A surface that mixes greasy side chains, charged groups and exposed backbone poses a chemical problem: a binder must cover the nonpolar parts while repaying any polar group it strips of water. Here that surface spans strands, loops and a helix of a DUF3224 domain-containing protein from Sebaldella, and the binder is a nanobody. Every structure and binding verdict below comes from computation, not experiment.

Target sequence: MNKTTLEVLSWDEPLIEDFSAENAVNIAKAKYKSTGWMRGTFTSVYLIHYTIYNPQKLHEVRSTFTGYTIFSGIINGKAGSITFLETGEHSKNSLISSLSIKPEAATNDFMGLEGSGKYTFENGQIILITEF

Starting nanobody: DVQLQASGGGSVQAGGSLRLSCVASQNILRMFEMGWYRQVPGSQRERVALIFGYFTFYAGSVEGRFTISRDNAKNSIYLQMNNLKPEDSAVYYCRAGYEGDYWGQGTQVTVSS

Co-folded model of the target and the binder:
């Protein structure tokens, strides 16, 4: 079990102007800088389904998401890129997440790598916990 | 370019409250990453609170006392600081991560015992 700290560099998601609070779908693009086990950049695109959408009351927002994330960088002296498939659910009190490597999409030193991960939050930081 | 203007600092006694505001010069609050940082002389800036999408994160030292919020109609984020302690004294900066790294000018918070 290996830990990577993610620092959010950007998050770009259009505001949904209809505040009717049900069944909205959106796309978010994110970029992260990573340190620790995986050192480099993460670039993500998420498809988000909001079952409860309220931009004025963030604690009421509920969603599910799926997405792809590409890591590019260094792990233990090896270099290349890894593509993750992500799925998850978010509410104020819960983030349930699953990341799985797509081994056919990995490059360079990571070709054929299989593994999984999940996000956790520790002391105001996003932590990716992985097993390769 | 984006300009960020922070305000709301001041002097309070320990146990008091302050609310910081950060206004953007254009609509960059379409759920972009935004945050509050603080710095005491001789130290590195430390992250206090972060908001991106519908996630919020806090430094452990302020969790439960500080609340970050966003008002997209006013292009603003806020930091509500309750139960202030002398160690919260610092210059506070707002930041936006929008295709670049943008910082507001600081606002001083001073908490006396």
């Amino acid at each position: 079990m290996n830990k990577t700290t993610l620092e959010v560099l950007s998050w770009d998601e259009p505001l949904i102007e209809d505040f009717s609070a049900e069944n909205a779908v959106n796309i978010a693009k994110a970029k992260y800088k990573s340190t620790g086990w995986m050192r480099g950049t993460f670039t993500s695109v998420y498809l988000i389904h909001y079952t409860i959408y309220n931009p004025q009351k963030l604690h009421e927002v509920r969603s599910t998401f799926t997405g792809y994330t590409i890591f590019s960088g260094i792990i233990n002296g090896k270099a290349g890129s890894i593509t993750f498939l992500e799925t998850g659910e978010h509410s104020k009190n819960s983030l349930i997440s699953s990341l799985s490597i797509k081994p056919e999409a990995a490059t360079n030193d990571f070709m054929g790598l299989e593994g999984s991960g999940k996000y956790t939050f520790e002391n105001g930081q996003i932590i990716l916990i992985t097993e390769f | 370019d984006v300009q960020l203007q922070a305000s709301g600092g001041g002097s309070v006694q320990a146990g008091g409250s302050l609310r910081l505001s950060c206004v953007a010069s254009q609509n960059i609050l379409r759920m972009f990453e935004m945050g509050w940082y603080r710095q005491v002389p001789g130290s590195q800036r430390e992250r206090v609170a972060l908001i991106f999408g519908y996630f919020t994160f806090y430094a452990g030292s302020v969790e439960g006392r500080f609340t970050i919020s966003r008002d997209n109609a006013k292009n603003s984020i806020y930091l509500q600081m309750n139960n202030l302690k002398p160690e919260d004294s610092a210059v506070y900066y707002c930041r936006a991560g929008y295709e670049g790294d943008y910082w507001g000018q600081g606002t001083q918070v001073t908490v006396s015992s």

Numbering runs sequentially along each chain rather than following an antibody scheme. All mutations are in the nanobody, whose binding loops are CDR1, CDR2 and CDR3.

## Variant 1: F57L

Problem: The starting design has no reliable modelled placement. What does F57L, in CDR2, do?

Solution: It is predicted to bind better and becomes the best design so far. Leu57 packs against target Phe121, Gly124 and Ile126. A smaller, branched side chain may suit this nonpolar patch, though there are no earlier contacts to compare.

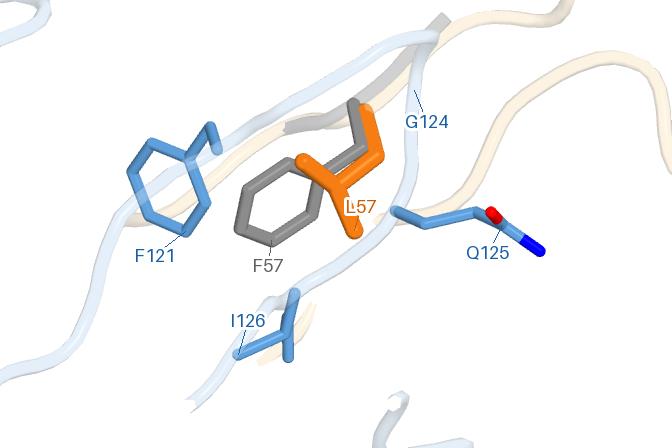
F57L near target Phe121, Gly124 and Ile126, with the old side chain gray, the new one orange and target residues blue. Each close-up shows one of several predicted models, with close polar atoms joined by dashes; some don't hold up in repeat predictions, and the text doesn't count them.

## Variant 2: F32Y/G53V/Y98H

Problem: How does F32Y/G53V/Y98H, which alters every CDR, fare?

Solution: The predicted effect is strongly negative, and the variant is dropped. Phe32 and Gly53 only graze target Trp11 beforehand, and Tyr98 has no steady partner. These sparse contacts do not explain why the model now finds no convincing pose.

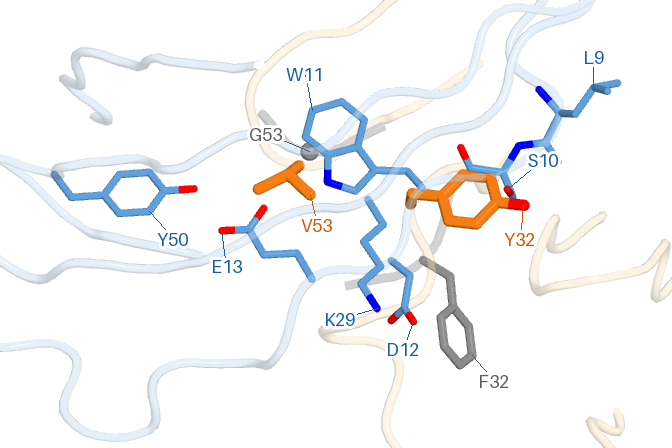
F32Y/G53V laid onto the earlier design's pose, near target Trp11, Asp12 and Glu13.

## Variant 3: T56I

Problem: What follows when T56I removes a hydroxyl from CDR2?

Solution: The mutation is expected to help and is kept. Thr56 only brushes target Leu58, whereas Ile56 packs against it, plausibly because hydrocarbon suits a leucine neighbor. Binder Met31 also gains packing on target Leu15.

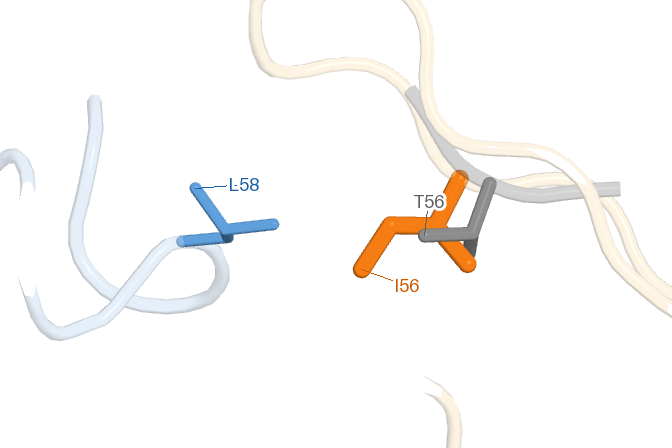
T56I beside target Leu58.

## Variant 4: F52L/Y54S/G97R

Problem: F52L/Y54S/G97R removes rings from CDR2 and adds charge to CDR3. What happens?

Solution: It is predicted to bind far worse and is discarded. Before the change, Phe52 covers target Val8, Trp11 and Ile126, Tyr54 lies against target Tyr50, Tyr53, Leu58 and Val61, and Gly97 skims the target. Afterward, no dependable pose remains. Lost aromatic packing may contribute, but no single mutation can be blamed.

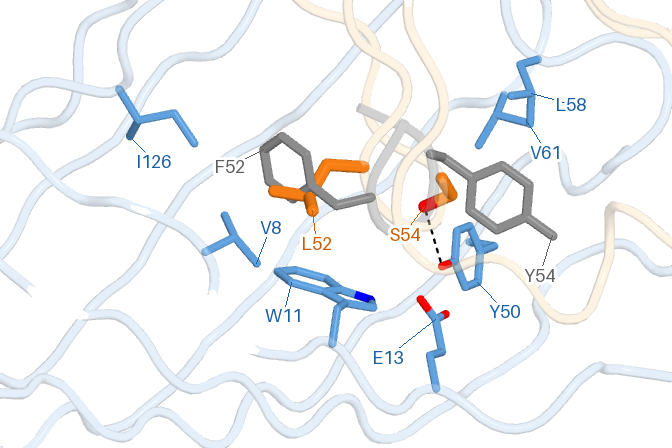
Y54S/F52L near target Val8, Trp11, Tyr50, Leu58 and Ile126.

## Variant 5: E33L/Y98K

Problem: What comes of E33L/Y98K, which removes an acid from CDR1 and adds a base to CDR3?

Solution: The predicted effect is positive, and both mutations carry forward. Glu33 lies against target Val8, Ser10 and Trp11; Leu33 keeps only Val8, perhaps sparing the cost of burying a charge. Where Tyr98 grazes target Asp12, Lys98 forms a salt bridge, and its backbone hydrogen-bonds to that of target Trp11. Either mutation, or both, could explain the gain.

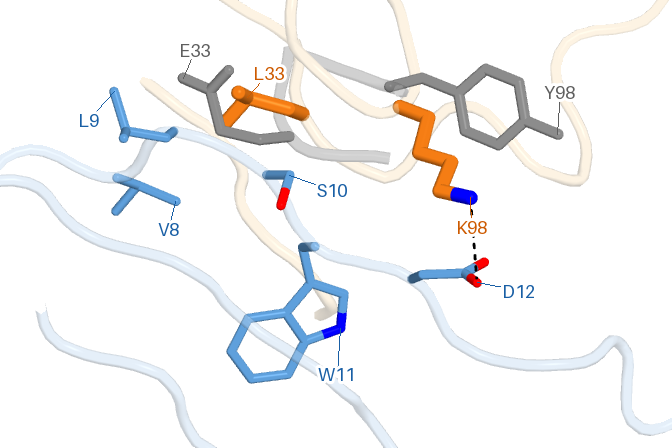
E33L/Y98K along target Val8 to Asp12.

## Variant 6: G97R

Problem: What does G97R do alone in CDR3?

Solution: It is expected to hurt, so Gly97 stays. Glycine has no steady partner, while arginine packs on target Leu9 and hydrogen-bonds to its backbone. However, binder Phe32 loses its packing on target Trp11, and binder Arg30 its hydrogen bond to target Glu13. The rearrangement of CDR1 contacts may outweigh the local gain.

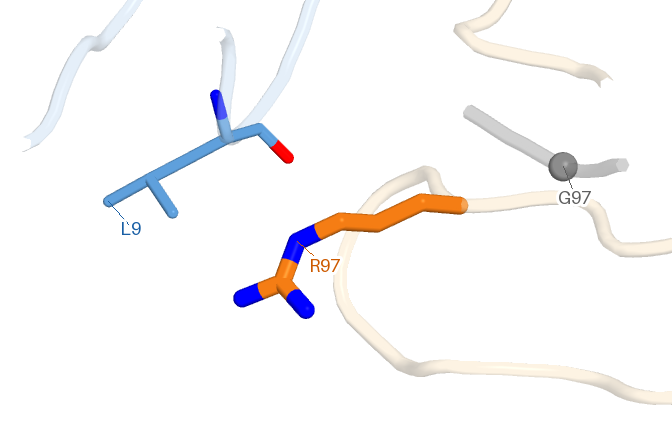
G97R beside target Leu9.

## Variant 7: R30Y/G53F/L57I

Problem: How do CDR1 and CDR2 respond to R30Y/G53F/L57I?

Solution: This variant is predicted to bind much worse and is set aside. Tyr30 keeps Arg30's packing on target Leu15 but loses the salt bridge to Asp12 and the hydrogen bond to Glu13. The pose shifts: Phe53 reaches target Trp11 and Leu58, while Ile57 gives up target Phe121 and Ile126. The new packing apparently cannot cover these losses.

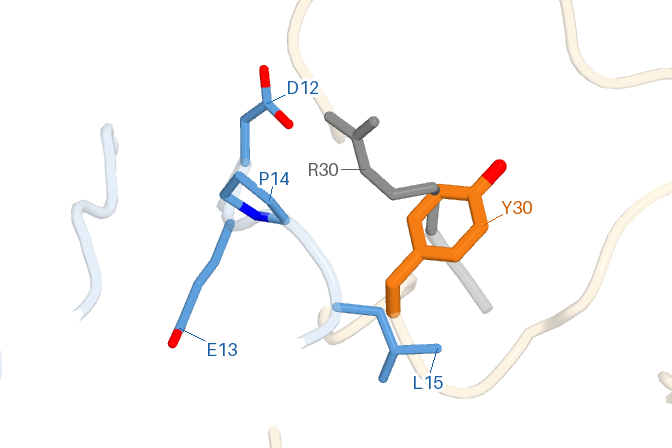
R30Y near target Asp12, Glu13, Pro14 and Leu15.

## Variant 8: R30W/F52E/Y58F

Problem: What is the result of R30W/F52E/Y58F, again in CDR1 and CDR2?

Solution: It is expected to hurt badly and is not kept. No trustworthy pose survives. Tryptophan cannot reproduce Arg30's salt bridge, and glutamate puts charge where Phe52 meets nonpolar target residues; either could be costly. Binder Tyr58 bonds to target Gly124 through its backbone, so its hydroxyl is a less obvious suspect.

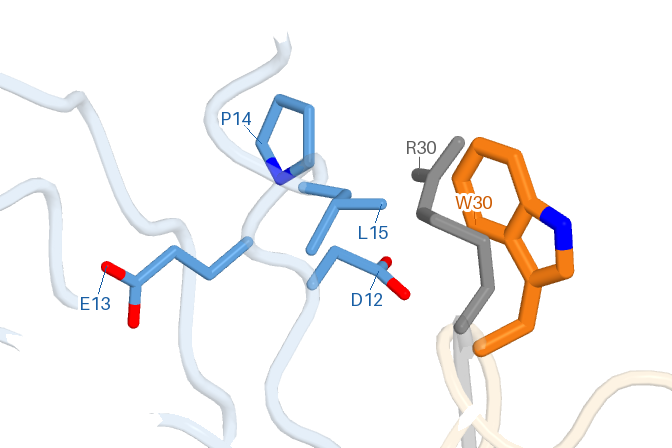
R30W near target Asp12, Glu13, Pro14 and Leu15.

## Variant 9: K98G

Problem: What if K98G removes a CDR3 side chain altogether?

Solution: The predicted effect is negative, and Lys98 is retained. Gly98 only grazes target Trp11, losing both the backbone hydrogen bond and the salt bridge to target Asp12. Binder Arg30 loses its own bridge too, suggesting that lysine helps organize this polar patch.

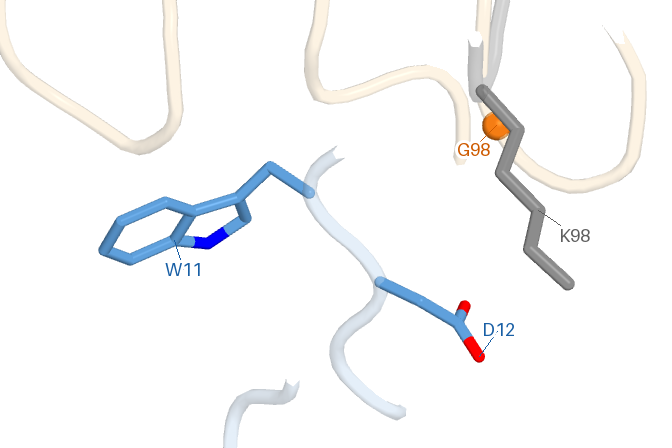
K98G beside target Trp11 and Asp12.

## Variant 10: F32L/L33G/Y54D

Problem: F32L/L33G/Y54D shrinks side chains in CDR1 and CDR2. With what effect?

Solution: It is predicted to bind far worse and is abandoned. Phe32 on target Trp11, Leu33 on target Val8 and Tyr54 on target Leu58 all supply packing beforehand; afterward, the placement is uncertain. Losing that surface while adding an acid probably costs too much.

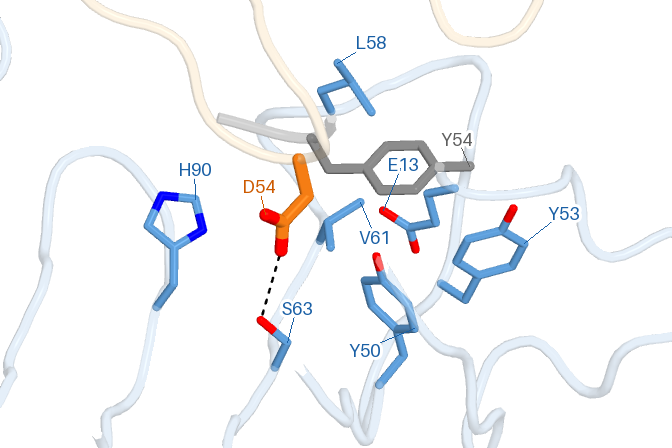
Y54D near target Tyr50, Tyr53, Leu58 and Val61.

## Variant 11: R30V/I56R/E99L

Problem: How does R30V/I56R/E99L, which changes charge in every CDR, compare?

Solution: The predicted effect is sharply negative, leaving the best design so far unchanged. Arg56 keeps target Leu58 and adds His59, but Val30 holds none of arginine's contacts, and Leu99 only skims target Ser10, where Glu99 packs. Replacing Arg30 again accompanies a large loss, though never in isolation.

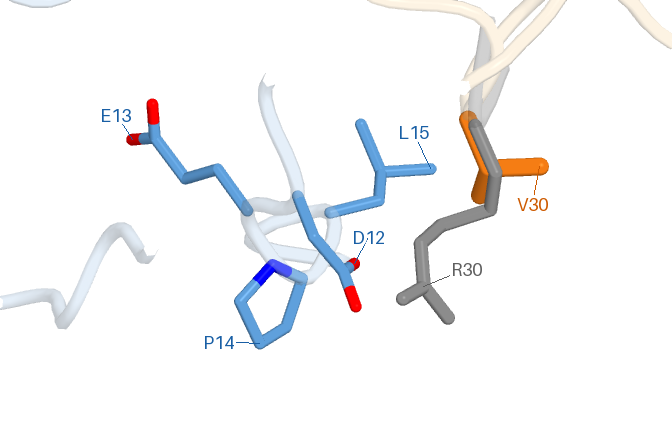
R30V near target Asp12, Glu13, Pro14 and Leu15.

## Variant 12: L33Y

Problem: What does a polar ring bring to CDR1 in L33Y?

Solution: It is predicted to bind worse, so Leu33 remains. Tyr33 keeps target Val8, hydrogen-bonds to its backbone and adds packing on Leu9. Meanwhile, binder Arg30 trades target Asp12 and Glu13 for Glu17. The larger ring may disturb its neighbors' fit.

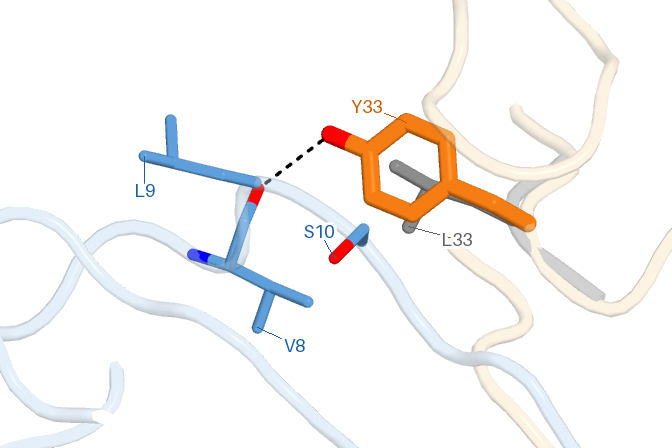
L33Y beside target Val8, Leu9 and Ser10.

## Variant 13: G53I/Y54S/F55Y

Problem: What happens when G53I/Y54S/F55Y rewrites a stretch of CDR2?

Solution: It is expected to help and becomes the best design so far. The pose shifts, and Ile53 packs on target Trp11, which glycine only brushes. Ser54 gives up most of tyrosine's contacts but keeps target Leu58 and hydrogen-bonds to His90. Tyr55 leaves target Trp11, keeps Phe121 and also hydrogen-bonds to His90, whose ring suits hydroxyl partners. Binder Ile56 loses its packing on target Leu58, while Phe32 gains it. Y54S also appears in variant 4, so its surroundings seem to matter.

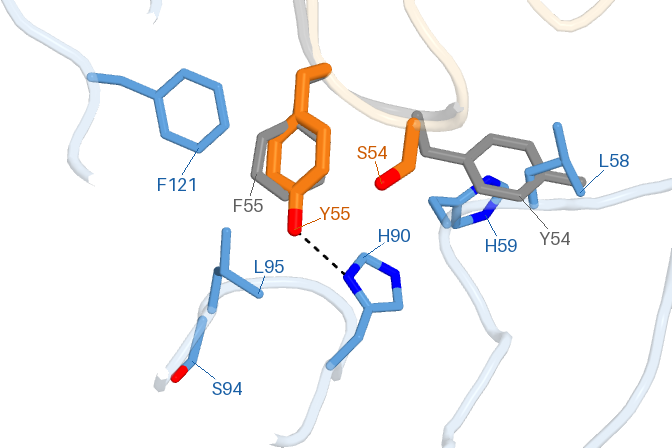
Y54S/F55Y near target Leu58, His90 and Phe121, with the old binder laid onto the new pose.

## Variant 14: L29F/L33M/R95I

Problem: How does L29F/L33M/R95I, in CDR1 and CDR3, turn out?

Solution: It is expected to hurt greatly and is dropped. The model no longer settles on a pose. Isoleucine cannot supply Arg95's side-chain hydrogen bonding, a possible loss at the backbone of target Leu9. Replacing Leu29, on target Leu15 and Gln56, and Leu33, on target Val8 and Leu9, may also spoil the fit.

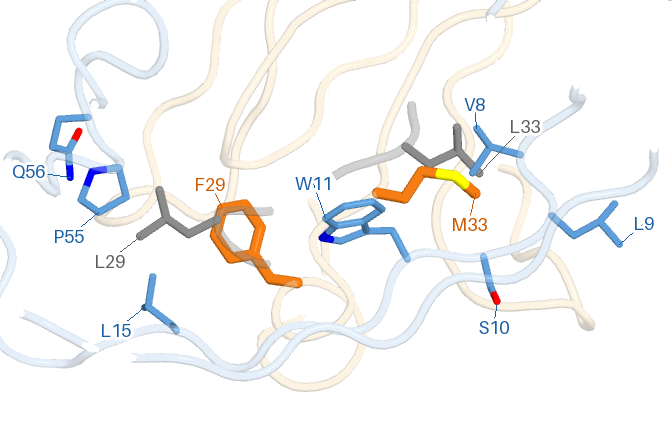
L33M/L29F near target Val8, Leu9, Leu15 and Gln56.

## Variant 15: I53V/Y58T

Problem: What does trimming CDR2 with I53V/Y58T do?

Solution: The predicted effect is negative, and neither mutation is kept. Val53 still packs on target Trp11, and Thr58, like Tyr58, grazes target Asn123 and Gly124. Binder Glu99 loses contact with target Asp12, but that hardly explains the outcome.

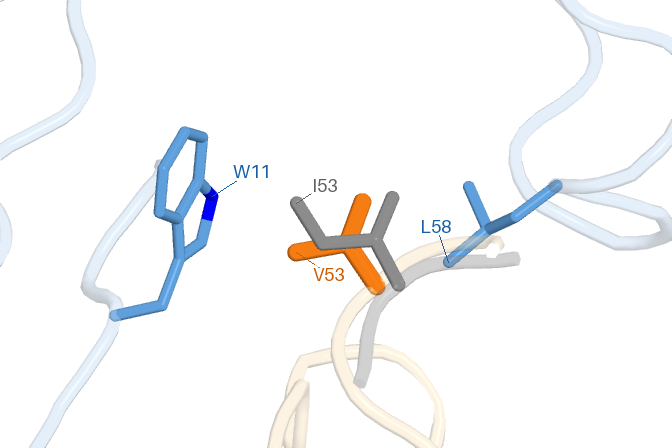
I53V near target Trp11 and Leu58.

## Variant 16: S54Y

Problem: What if S54Y restores the original CDR2 tyrosine?

Solution: It is predicted to bind worse, so Ser54 stays. Tyr54 packs on target Leu58, Val61 and His90 but lacks serine's hydrogen bond to His90. In this setting, a small, well-placed hydroxyl appears to be worth more than broader packing.

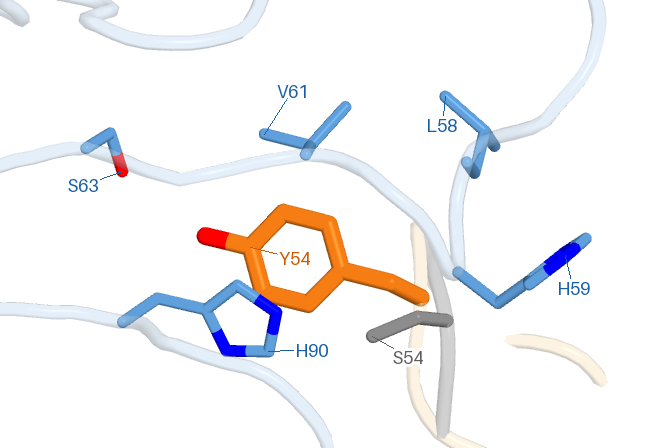
S54Y near target Leu58, Val61 and His90.

## Variant 17: G97V/K98I

Problem: What do branched side chains do for CDR3 in G97V/K98I?

Solution: The variant is predicted to bind much worse and is discarded. Gly97 and Lys98 touch the target only lightly by now, whereas Val97 packs on target Ser10 and Ile98 bonds backbone to backbone with target Trp11. Yet binder Phe32 loses target Leu58, and Leu57 loses target Ile126. Stiffening CDR3 may strain the wider interface.

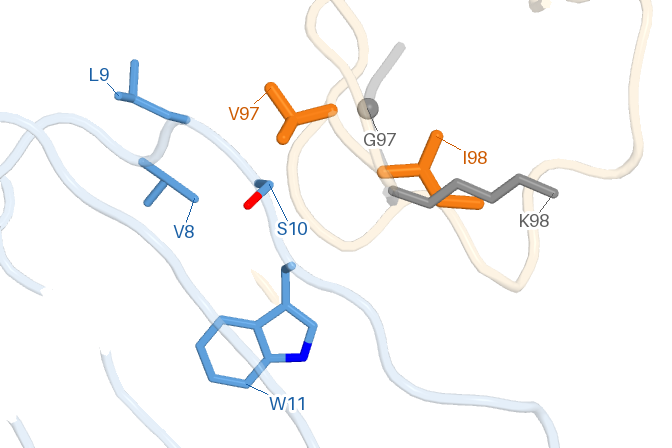
G97V/K98I along target Val8 to Trp11.

## What this target wants

Variant 13 is the best design overall, carrying E33L/G53I/Y54S/F55Y/T56I/F57L/Y98K. It is predicted to bind far better than the start, with a confidently modelled interface.

Final nanobody: DVQLQASGGGSVQAGGSLRLSCVASQNILRMFLMGWYRQVPGSQRERVALIFISYILYAGSVEGRFTISRDNAKNSIYLQMNNLKPEDSAVYYCRAGKEGDYWGQGTQVTVSS

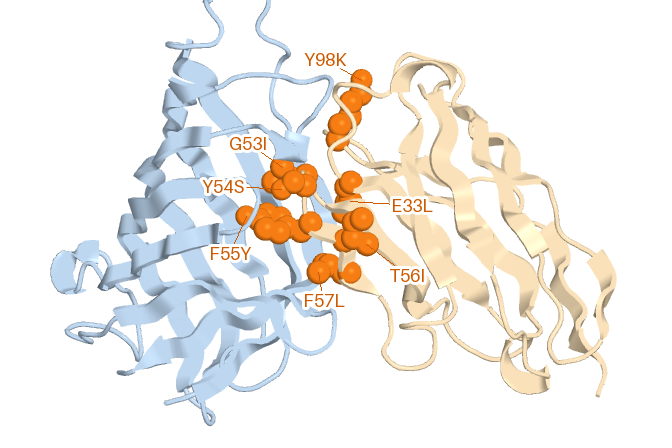
The final complex, with the target pale blue, the binder pale orange and side chains that differ from the start as orange spheres.

The predictions favor a nonpolar core: binder Phe32, Phe52 and Ile53 around target Trp11, Leu33 on target Val8 and Leu9, and Leu57 on target Phe121 and Ile126. Binder Leu29 covers target Leu15 and Gln56.

Around that core, they favor well-placed polar groups: binder Ser54 and Tyr55 at target His90, Arg30 at target Asp12 and Glu13, and Arg95 at the backbone of target Leu9. Framework Arg47 and Asn72 bond to the backbone of target Gly124 and Gln56, respectively. Many of these positions are tested only in combination, and the framework pair not at all. Gly97, Lys98 and Ile56 are also favored, despite little final contact.

The predictions argue against tyrosine at binder position 33 or, in the final setting, 54, against enlarging Gly97, and against removing Lys98. More tentatively, they disfavor replacing Arg30 or putting acids into the nonpolar core.